Researcher: The target is an HCP-like protein from leotiomyceta, possibly just one domain of it: MFAWLADPKGANNPLSQVLYGLALRHGWGCEPDVERGVTYLTAAASNAATVEQLALQAGLKKGGAYKGELVLAIFELGNSFRHGWGTAKDPVAAKQYYETAANLGDTDAMNEAAWCYVEGFGCKKDKAEMQSLVT

The starting binder is a nanobody: EVQLVESGGGLVQAGGSLRLSCVASGITIRNKVLAWYRQPPGNERDWVATILGGLTLYADSVKGRFTVSRDNAKNTLYLQMNSLEPEDTATYYCWDHKHEIWGQGTLVTVSS

Computed backbone of the complex, before any changes:
Amino acid sequence: MFAWLADPKGANNPLSQVLYGLALRHGWGCEPDVERGVTYLTAAASNAATVEQLALQAGLKKGGAYKGELVLAIFELGNSFRHGWGTAKDPVAAKQYYETAANLGDTDAMNEAAWCYVEGFGCKKDKAEMQSLVT
Amino acid sequence: EVQLVESGGGLVQAGGSLRLSCVASGITIRNKVLAWYRQPPGNERDWVATILGGLTLYADSVKGRFTVSRDNAKNTLYLQMNSLEPEDTATYYCWDHKHEIWGQGTLVTVSS
């Protein structure tokens, strides 16, 4: 099923790690295992950030080679902490992950971060911050 | 708003082939997690395949017979179904992970 994860190159690919993390969450071709799912999403976020930094240092085009994978992993970590999928629920962590993804340009994350400020989820209620995120 | 519209279903004899299409609007499908599910008559929806970028996963029951692909220019997800069997009879749905949105479905009937 996940033989490509035994390959170090496959296990360190952020896109593969996101897909495997989601497969474990949803039970795609495997027994659901939300705890392992969140560990792969965490690895994806870490690996994507590292690869993005190295690409920038090597003089490659400004950001974007792995930005999509990084944003996706960060957004899904926000969902994991919001709903307790493989972790204890942690509204502060969820809000921070949504805000990070929003700062990277993800519009769904902008909406979720705005929701956090409306409801005081993981933060103090803040109408001005909410409004800046949805405009 | 995000909408997914499936098409391409129909009646086909065992051993035949069909290609299903799922046209998306309101999102671009590039770098999205998209899946095909199917619901056999009288049963629950079953996962068929998932695509993210150039990576794909398939349910064991369809491996080697079904291929998922996409055309970013047409904003369309495809499911190529070959060597169809009566057990493949189902309504097929495309699904967008991030928005948790389903299409209306397209019926595939495989006769023996």
């Amino acid at each position: 099923m996940f033989a490509w994860l035994a390959d170090p190159k496959g296990a360190n690919n952020p896109l593969s790690q996101v897909l495997y993390g989601l497969a474990l969450r949803h039970g795609w071709g495997c027994e659901p295992d939300v705890e392992r799912g969140v560990t792969y999403l965490t690895a994806a976020a870490s690996n994507a950030a590292t690869v993005e930094q190295l690409a920038l240092q090597a003089g490659l085009k400004k950001g974007g080679a792995y930005k999509g994978e990084l944003v996706l992993a960060i957004f899904e970590l926000g969902n994991s902490f919001r709903h307790g999928w493989g972790t204890a629920k942690d509204p502060v962590a969820a809000k921070q992950y949504y805000e990070t993804a929003a700062n990277l340009g993800d519009t769904d994350a902008m909406n979720e971060a705005a929701w956090c400020y409306v409801e005081g989820f993981g933060c103090k209620k803040d109408k001005a911050e909410m409004q800046s995120l949805v405009t | 708003e995000v909408q997914l519209v499936e098409s391409g279903g129909g009646l086909v004899q065992a051993g035949g082939s069909l290609r299903l299409s799922c046209v998306a609007s309101g999102i671009t499908i590039r770098n999205k997690v998209l899946a095909w599910y199917r619901q056999p008559p009288g049963n629950e929806r079953d996962w068929v395949a998932t695509i993210l970028g150039g990576l794909t996963l398939y349910a064991d029951s369809v491996k080697g017979r079904f291929t998922v692909s996409r055309d970013n220019a047409k904003n369309t997800l495809y499911l190529q179904m070959n060597s169809l069997e009566p057990e493949d009879t189902a309504t097929y749905y495309c699904w967008d992970h991030k928005h948790e949105i389903w299409g209306q479905g397209t019926l595939v009937t495989v006769s023996s």

How does it sit?

Modeller: Numbering each chain sequentially, the binder's CDR2 rests on a hydrophobic helical patch made of the target's Leu15, Val18, Leu19 and Leu72. Binder residues Val33, Tyr37, Trp47, Thr50 and Trp95 gather around Trp28 in a target loop, while CDR3 makes polar contacts with the target's His26, Glu76, Asp106 and Asp108. All structures and outcomes here come from computation, and none is confirmed by experiment.

Researcher: The binder's Leu52, in CDR2, lies against that hydrophobic patch. What does Leu52Tyr do?

Modeller: It is predicted to strengthen binding, and this variant becomes the best design so far. Tyrosine keeps the leucine's contacts and also reaches the target's Glu69, forming a hydrogen bond. Its ring probably suits the patch while its hydroxyl serves the polar edge.

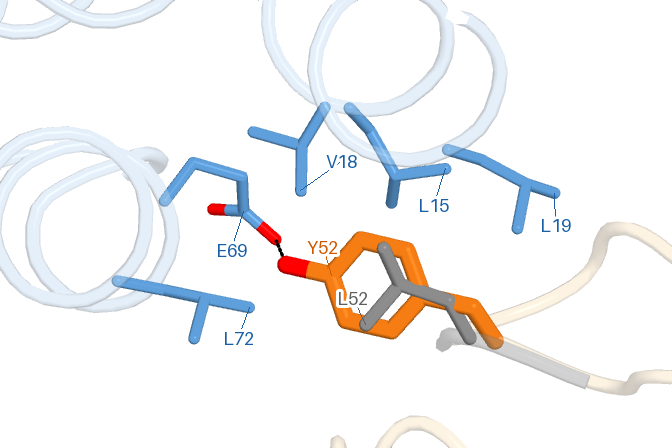
Leu52Tyr near the target's Leu15, Val18, Leu19, Glu69 and Leu72, with the old side chain gray, the new one orange and target residues blue. Throughout, dashed lines are the polar contacts of just the one model drawn; the text goes by what most predictions agree on, which may be fewer bonds.

Researcher: In that design, CDR2's Leu57 touches the target's Phe2, Leu19 and Trp28. What about Leu57Ile?

Modeller: Predicted binding is improved, so the replacement is carried forward. Isoleucine has the same partners, leaving the gain unexplained by contacts, though its branching may fit the surface better.

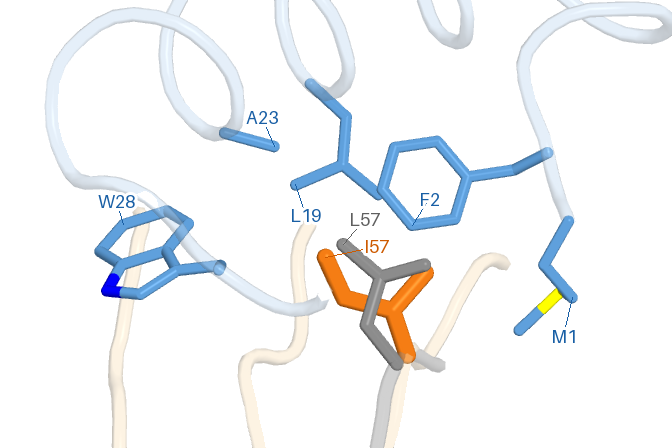
Leu57Ile with the target's Phe2, Leu19, Ala23 and Trp28.

Researcher: Gly54 in CDR2 only grazes the target's Leu15. How does Gly54Ser fare?

Modeller: Predicted binding is essentially unchanged, and glycine stays. Serine also just brushes Leu15, so a small side chain seems tolerated without adding anything.

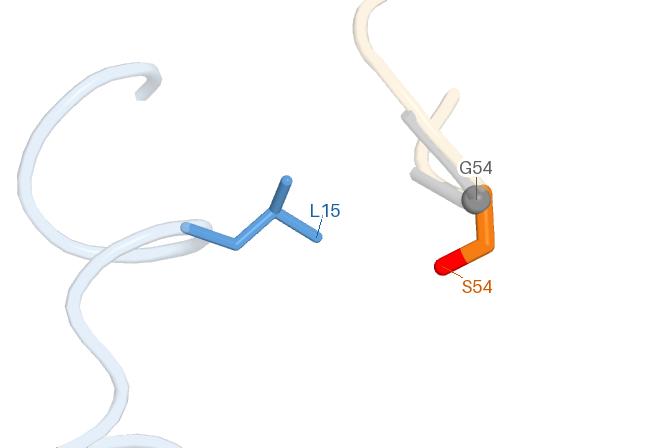
Gly54Ser beside the target's Leu15.

Researcher: Lys98 in CDR3 rests against the target's Phe75 and Asp108 and forms salt bridges with Asp106 and Asp108. What happens with Lys98Ile?

Modeller: The variant is predicted to bind more weakly, so lysine is retained. Isoleucine still meets Phe75 and Asp108 but cannot form salt bridges. That acidic spot probably needs a positive partner.

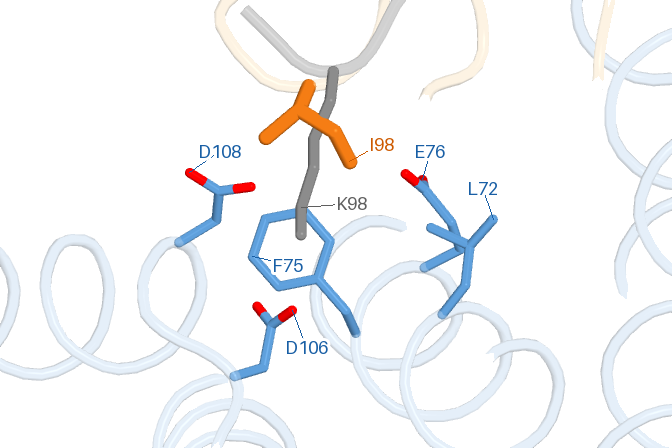
Lys98Ile with the target's Phe75, Asp106 and Asp108.

Researcher: Gly53, also in CDR2, makes only marginal contact with the target's Leu15. What is the effect of Gly53Ile?

Modeller: It is computed to be unfavorable and is dropped. Isoleucine does settle against Leu15, but the binder's Tyr52 loses the target's Leu19. A branched residue may distort the turn at its neighbor's expense.

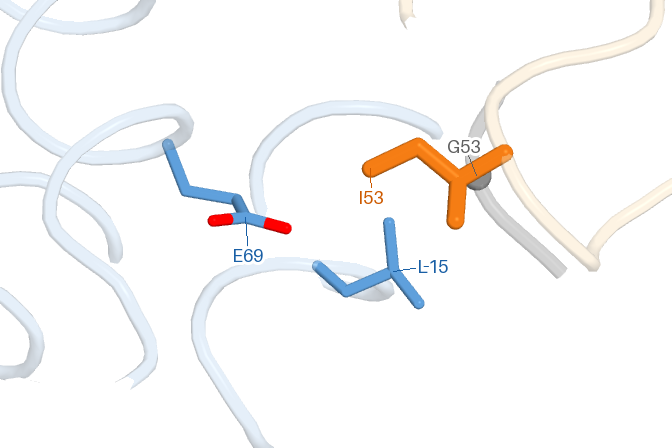
Gly53Ile near the target's Leu15 and Glu69.

Researcher: The binder's Tyr52 covers the hydrophobic patch and hydrogen-bonds to the target's Glu69. With Ile57 in place, what does Tyr52Leu give?

Modeller: Predicted binding is reduced, and tyrosine stays. Leucine holds the patch but loses all contact with Glu69, which suggests that reaching this glutamate matters in either background.

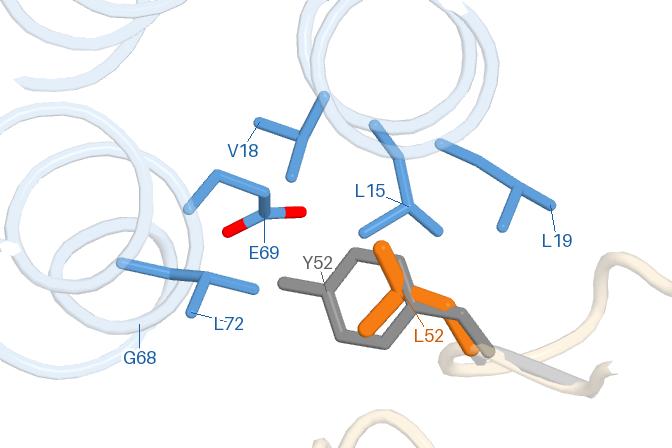
Tyr52Leu among the target's Leu15, Val18, Leu19, Glu69 and Leu72.

Researcher: In CDR2, Thr50 touches the target's Trp28, and Leu55 its Leu15, Ser16 and Leu19. What about Thr50Tyr together with Leu55Trp?

Modeller: The pair is predicted to weaken binding greatly and is discarded. No reliable arrangement of the complex emerges, so new contacts cannot be described. The larger rings may crowd the interface, but neither can be singled out.

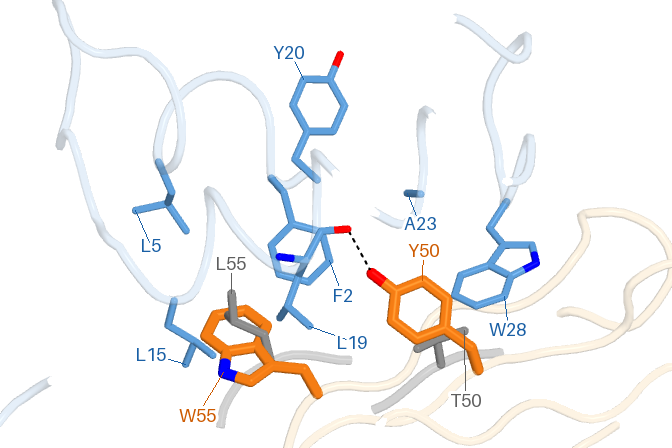
Thr50Tyr and Leu55Trp with the target's Phe2, Leu15, Leu19 and Trp28.

Researcher: Another variant combines Tyr52Val with Trp95Glu. The tyrosine spans the patch and Glu69, while Trp95 in CDR3 lies against the target's His26 and Trp28. How does it compare?

Modeller: It is predicted to bind more weakly than the best design so far, which stands. Valine reaches only Leu15 and Leu19, and the new glutamate finds no stable partner. The binder's Val33 picks up the target's Leu72, while its His97 packs less against Glu76. Lost aromatic surface at either position could be responsible.

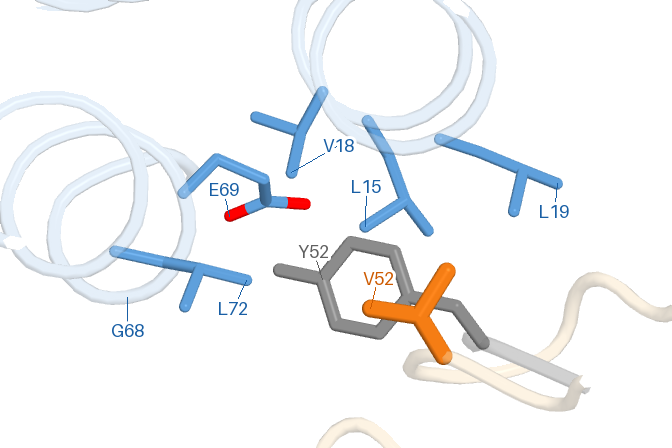
The Tyr52Val part of the variant, with the target's Leu15, Val18, Leu19, Glu69 and Leu72.

Researcher: What about Leu55Phe alone, where the binder's leucine touches the target's Leu15, Ser16 and Leu19?

Modeller: This replacement is computed to be unfavorable, so leucine remains. The ring keeps Leu15 and Ser16 and gains the target's Phe2 and Leu5, but gives up Leu19. The new contacts apparently do not make up for a poorer fit against the helix.

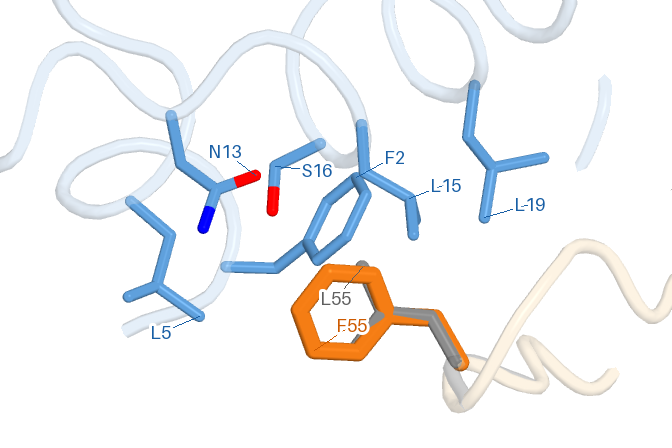
Leu55Phe with the target's Phe2, Leu5, Leu15, Ser16 and Leu19.

Researcher: Take Gly54Leu with Lys98Val. The glycine skims the target's Leu15, and the lysine pairs with Asp106 and Asp108 beside Phe75. What is the result?

Modeller: Predicted binding is reduced, and neither is kept. Leu54 makes no lasting contact, while Val98 touches Phe75 and Asp108 without salt bridges. The binder's Trp47 also loses a contact with the target's Gly29. The missing charge is a plausible cause, given Lys98Ile, though Leu54 may contribute.

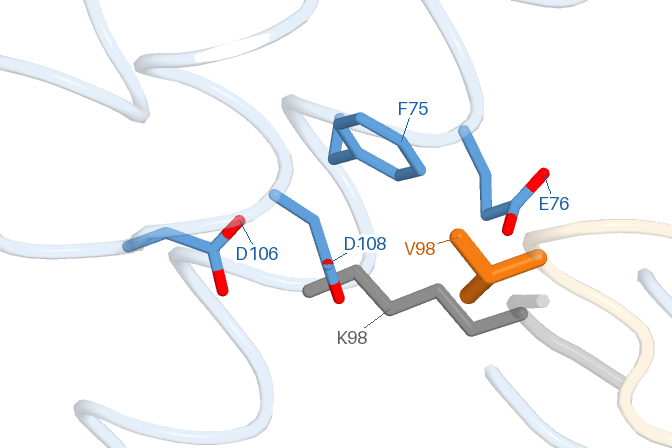
The Lys98Val part of the variant, with the target's Phe75, Asp106 and Asp108.

Researcher: And Thr50Tyr with Tyr52Leu, where the threonine meets the target's Trp28 and the tyrosine its hydrophobic patch and Glu69?

Modeller: Predicted binding is sharply reduced, with no trustworthy placement of the binder, so the pair is set aside. Tyr52Leu alone costs less and still gives a defined interface. That points to Thr50Tyr, at least in this combination, perhaps because a ring has too little room beside Trp28.

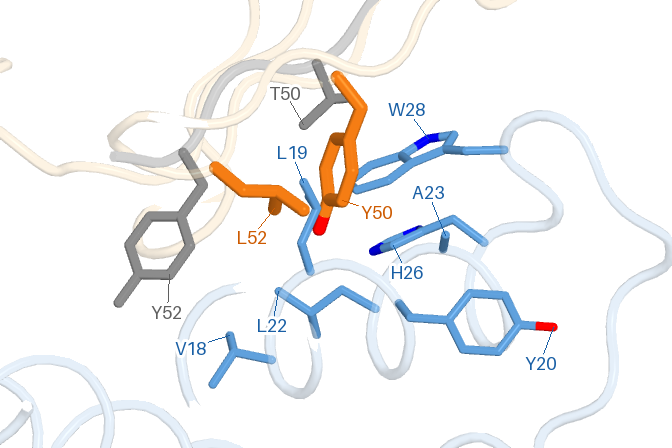
Thr50Tyr and Tyr52Leu, laid onto the earlier design's pose, near the target's Val18, Leu19, Leu22 and Trp28.

Researcher: His97 in CDR3 lies against the target's Leu22, His26 and Glu76, hydrogen-bonding to the latter two. What does His97Asn do?

Modeller: It leaves predicted binding about the same, and histidine stays. Asparagine preserves the hydrogen bonds without the ring's packing, and the binder's Leu55 gains the target's Trp4. A smaller polar side chain seems sufficient here.

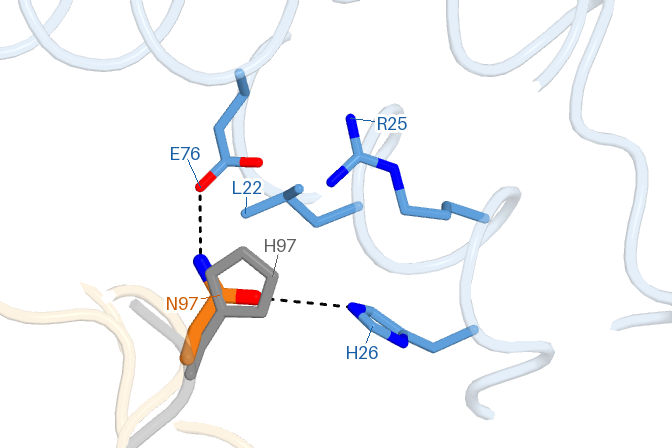
His97Asn with the target's Leu22, Arg25, His26 and Glu76.

Researcher: How about Tyr52Leu with Lys98Phe, replacing the binder's partner for Glu69 and its salt-bridge partner for Asp106 and Asp108?

Modeller: Together they are predicted to weaken binding and are not adopted. Leucine keeps the patch but loses Glu69. Phenylalanine touches the target's Phe75, Asp108 and Glu112 without salt bridges, and the binder's Trp47 leaves Gly29. Since Tyr52Leu is already unfavorable alone, phenylalanine's share is unclear.

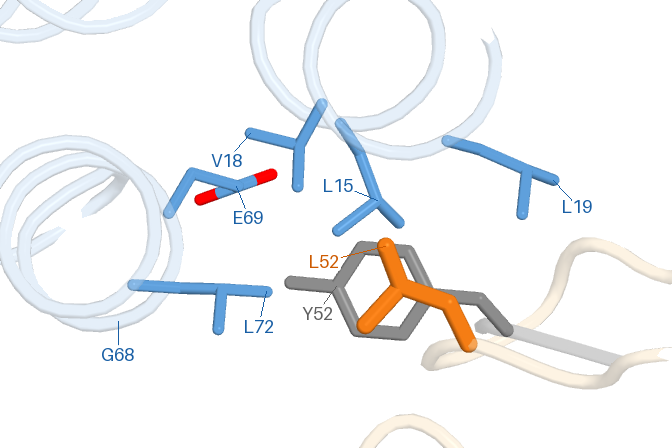
The Tyr52Leu part of the variant, with the target's Leu15, Val18, Leu19, Glu69 and Leu72.

Researcher: Tyr52Phe removes just the hydroxyl that bonds to the target's Glu69. How does that come out?

Modeller: The variant is predicted to bind more weakly, so tyrosine stays. Phenylalanine touches all the same target residues, and the binder's Thr50 even gains Leu19, but the hydrogen bond is gone. This is the clearest sign that the hydroxyl itself contributes.

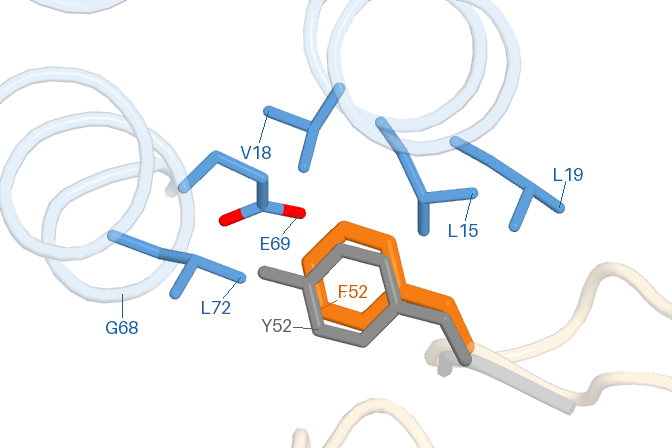
Tyr52Phe with the target's Leu15, Val18, Leu19, Glu69 and Leu72.

Researcher: What happens with Thr50Ile and Lys98Arg together? The threonine contacts the target's Trp28, and the lysine its Phe75, Asp106 and Asp108.

Modeller: The pair is computed to be favorable, making this the best design so far. Ile50 stays against Trp28, and Arg98 keeps the lysine's packing and salt bridges. The binder's Leu55 and Ile57 gain the target's Trp4, while His97 trades Glu76 for Trp28. Isoleucine may give Trp28 a more hydrophobic neighbor, and arginine may engage the aspartates better, but the credit cannot be divided.

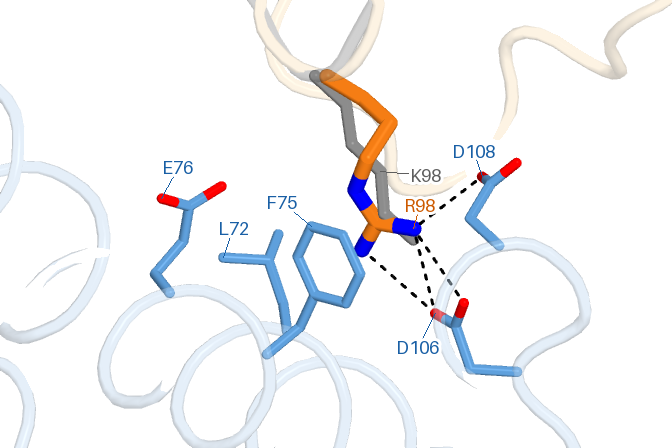
The Lys98Arg part of the variant, with the target's Phe75, Glu76, Asp106 and Asp108.

Researcher: In this design, the binder's Tyr52 still covers the patch and bonds to the target's Glu69. What does Tyr52Arg do?

Modeller: It is predicted to weaken binding substantially and is rejected. Arginine forms a salt bridge with Glu69 and touches Leu19 and Leu72, but abandons Leu15 and Val18. The binder's Ile57 also loses Trp4. A charge pair seemingly cannot replace a ring covering the hydrophobic surface.

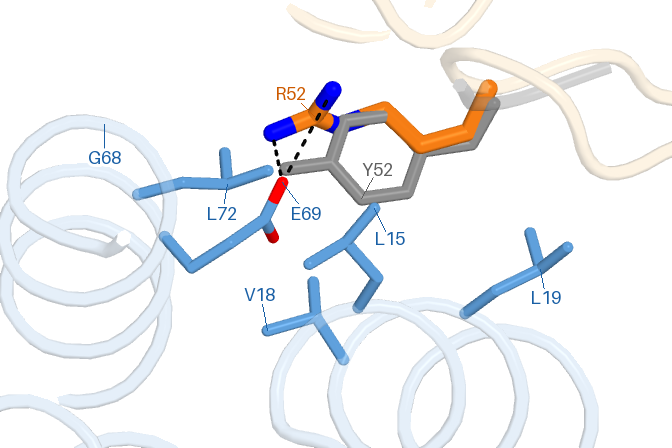
Tyr52Arg with the target's Leu15, Val18, Leu19, Glu69 and Leu72.

Researcher: His99 in CDR3 hydrogen-bonds to the target's Asp108. What about His99Val?

Modeller: Predicted binding is greatly reduced, so histidine is kept. Valine has no persistent target contact. The binder's Trp95 and His97 regain His26 and Glu76 respectively, but in CDR2, Tyr52 loses Val18, Leu55 loses Ser16 and Ile57 loses Leu19. The bond to Asp108 may help position the whole binder.

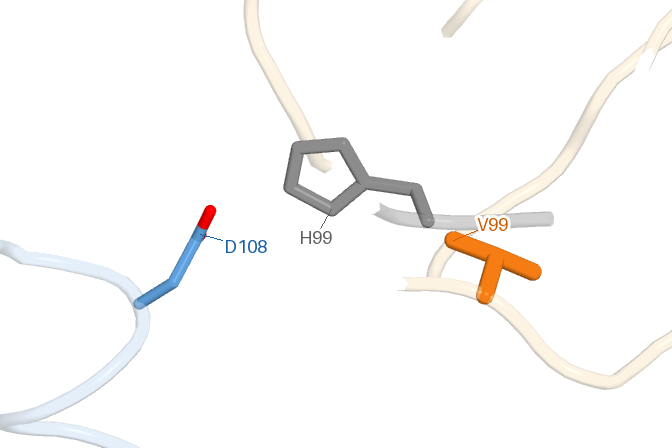
His99Val beside the target's Asp108.

Researcher: And Tyr52Ile, in place of the tyrosine that links the target's hydrophobic patch and Glu69?

Modeller: It is computed to be strongly unfavorable, and tyrosine remains. Isoleucine touches the patch but misses Glu69. The binder's Leu55 and Ile57 lose Trp4, Val33 shifts from Trp28 to Leu72, and His97 regains its bond to Glu76. The lost hydrogen bond and this wider rearrangement probably both contribute.

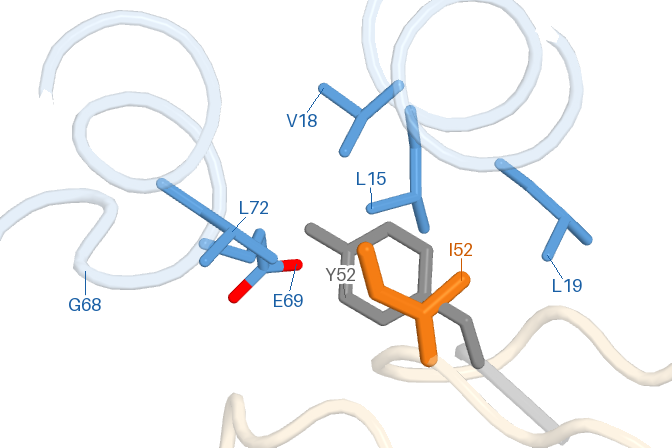
Tyr52Ile with the target's Leu15, Val18, Leu19, Glu69 and Leu72.

Researcher: Which design is best overall?

Modeller: The one carrying Thr50Ile, Leu52Tyr, Leu57Ile and Lys98Arg. It has a confidently modelled interface and is predicted to bind much more tightly than the start. Its sequence is: EVQLVESGGGLVQAGGSLRLSCVASGITIRNKVLAWYRQPPGNERDWVAIIYGGLTIYADSVKGRFTVSRDNAKNTLYLQMNSLEPEDTATYYCWDHRHEIWGQGTLVTVSS

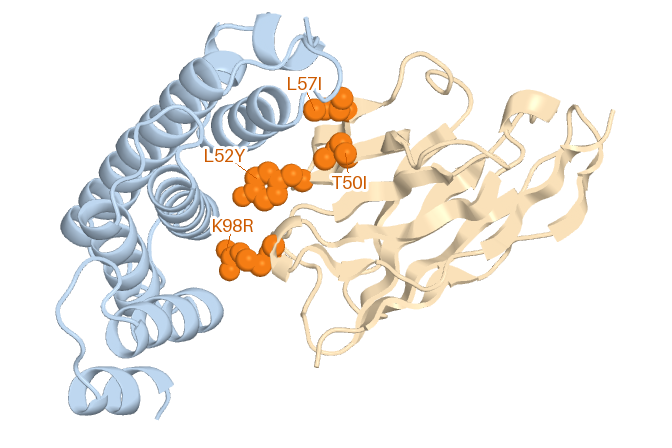
The whole final complex, with the target pale blue, the binder pale orange and side chains that differ from the start as orange spheres.

Researcher: What does this target want from a binder?

Modeller: The predictions favor tyrosine at binder position 52, with its ring over the target's Leu15, Val18, Leu19 and Leu72 and its hydroxyl bonded to Glu69. Side chains offering only the packing or only a polar link do less well. Alongside it, they favor the aliphatic Leu55 and Ile57 against the target's Leu19 and Trp4. The target's Trp28 is enclosed by the binder's Val33, Trp47, Ile50, Ile57, Trp95 and His97.

At the target's Asp106 and Asp108, they favor a positive side chain at binder position 98, with His99 supplying a hydrogen bond. Arg98 and Ile50 are supported only as a pair. Position 97 accepts histidine or asparagine, both bonding to the target's His26, and position 54 accepts glycine or serine.

The predictions argue against hydrophobic replacements at 98 or 99, a bulky branched residue at 53 and an aromatic ring at 55. Tyrosine at 50 also looks risky, although it appears only alongside other replacements.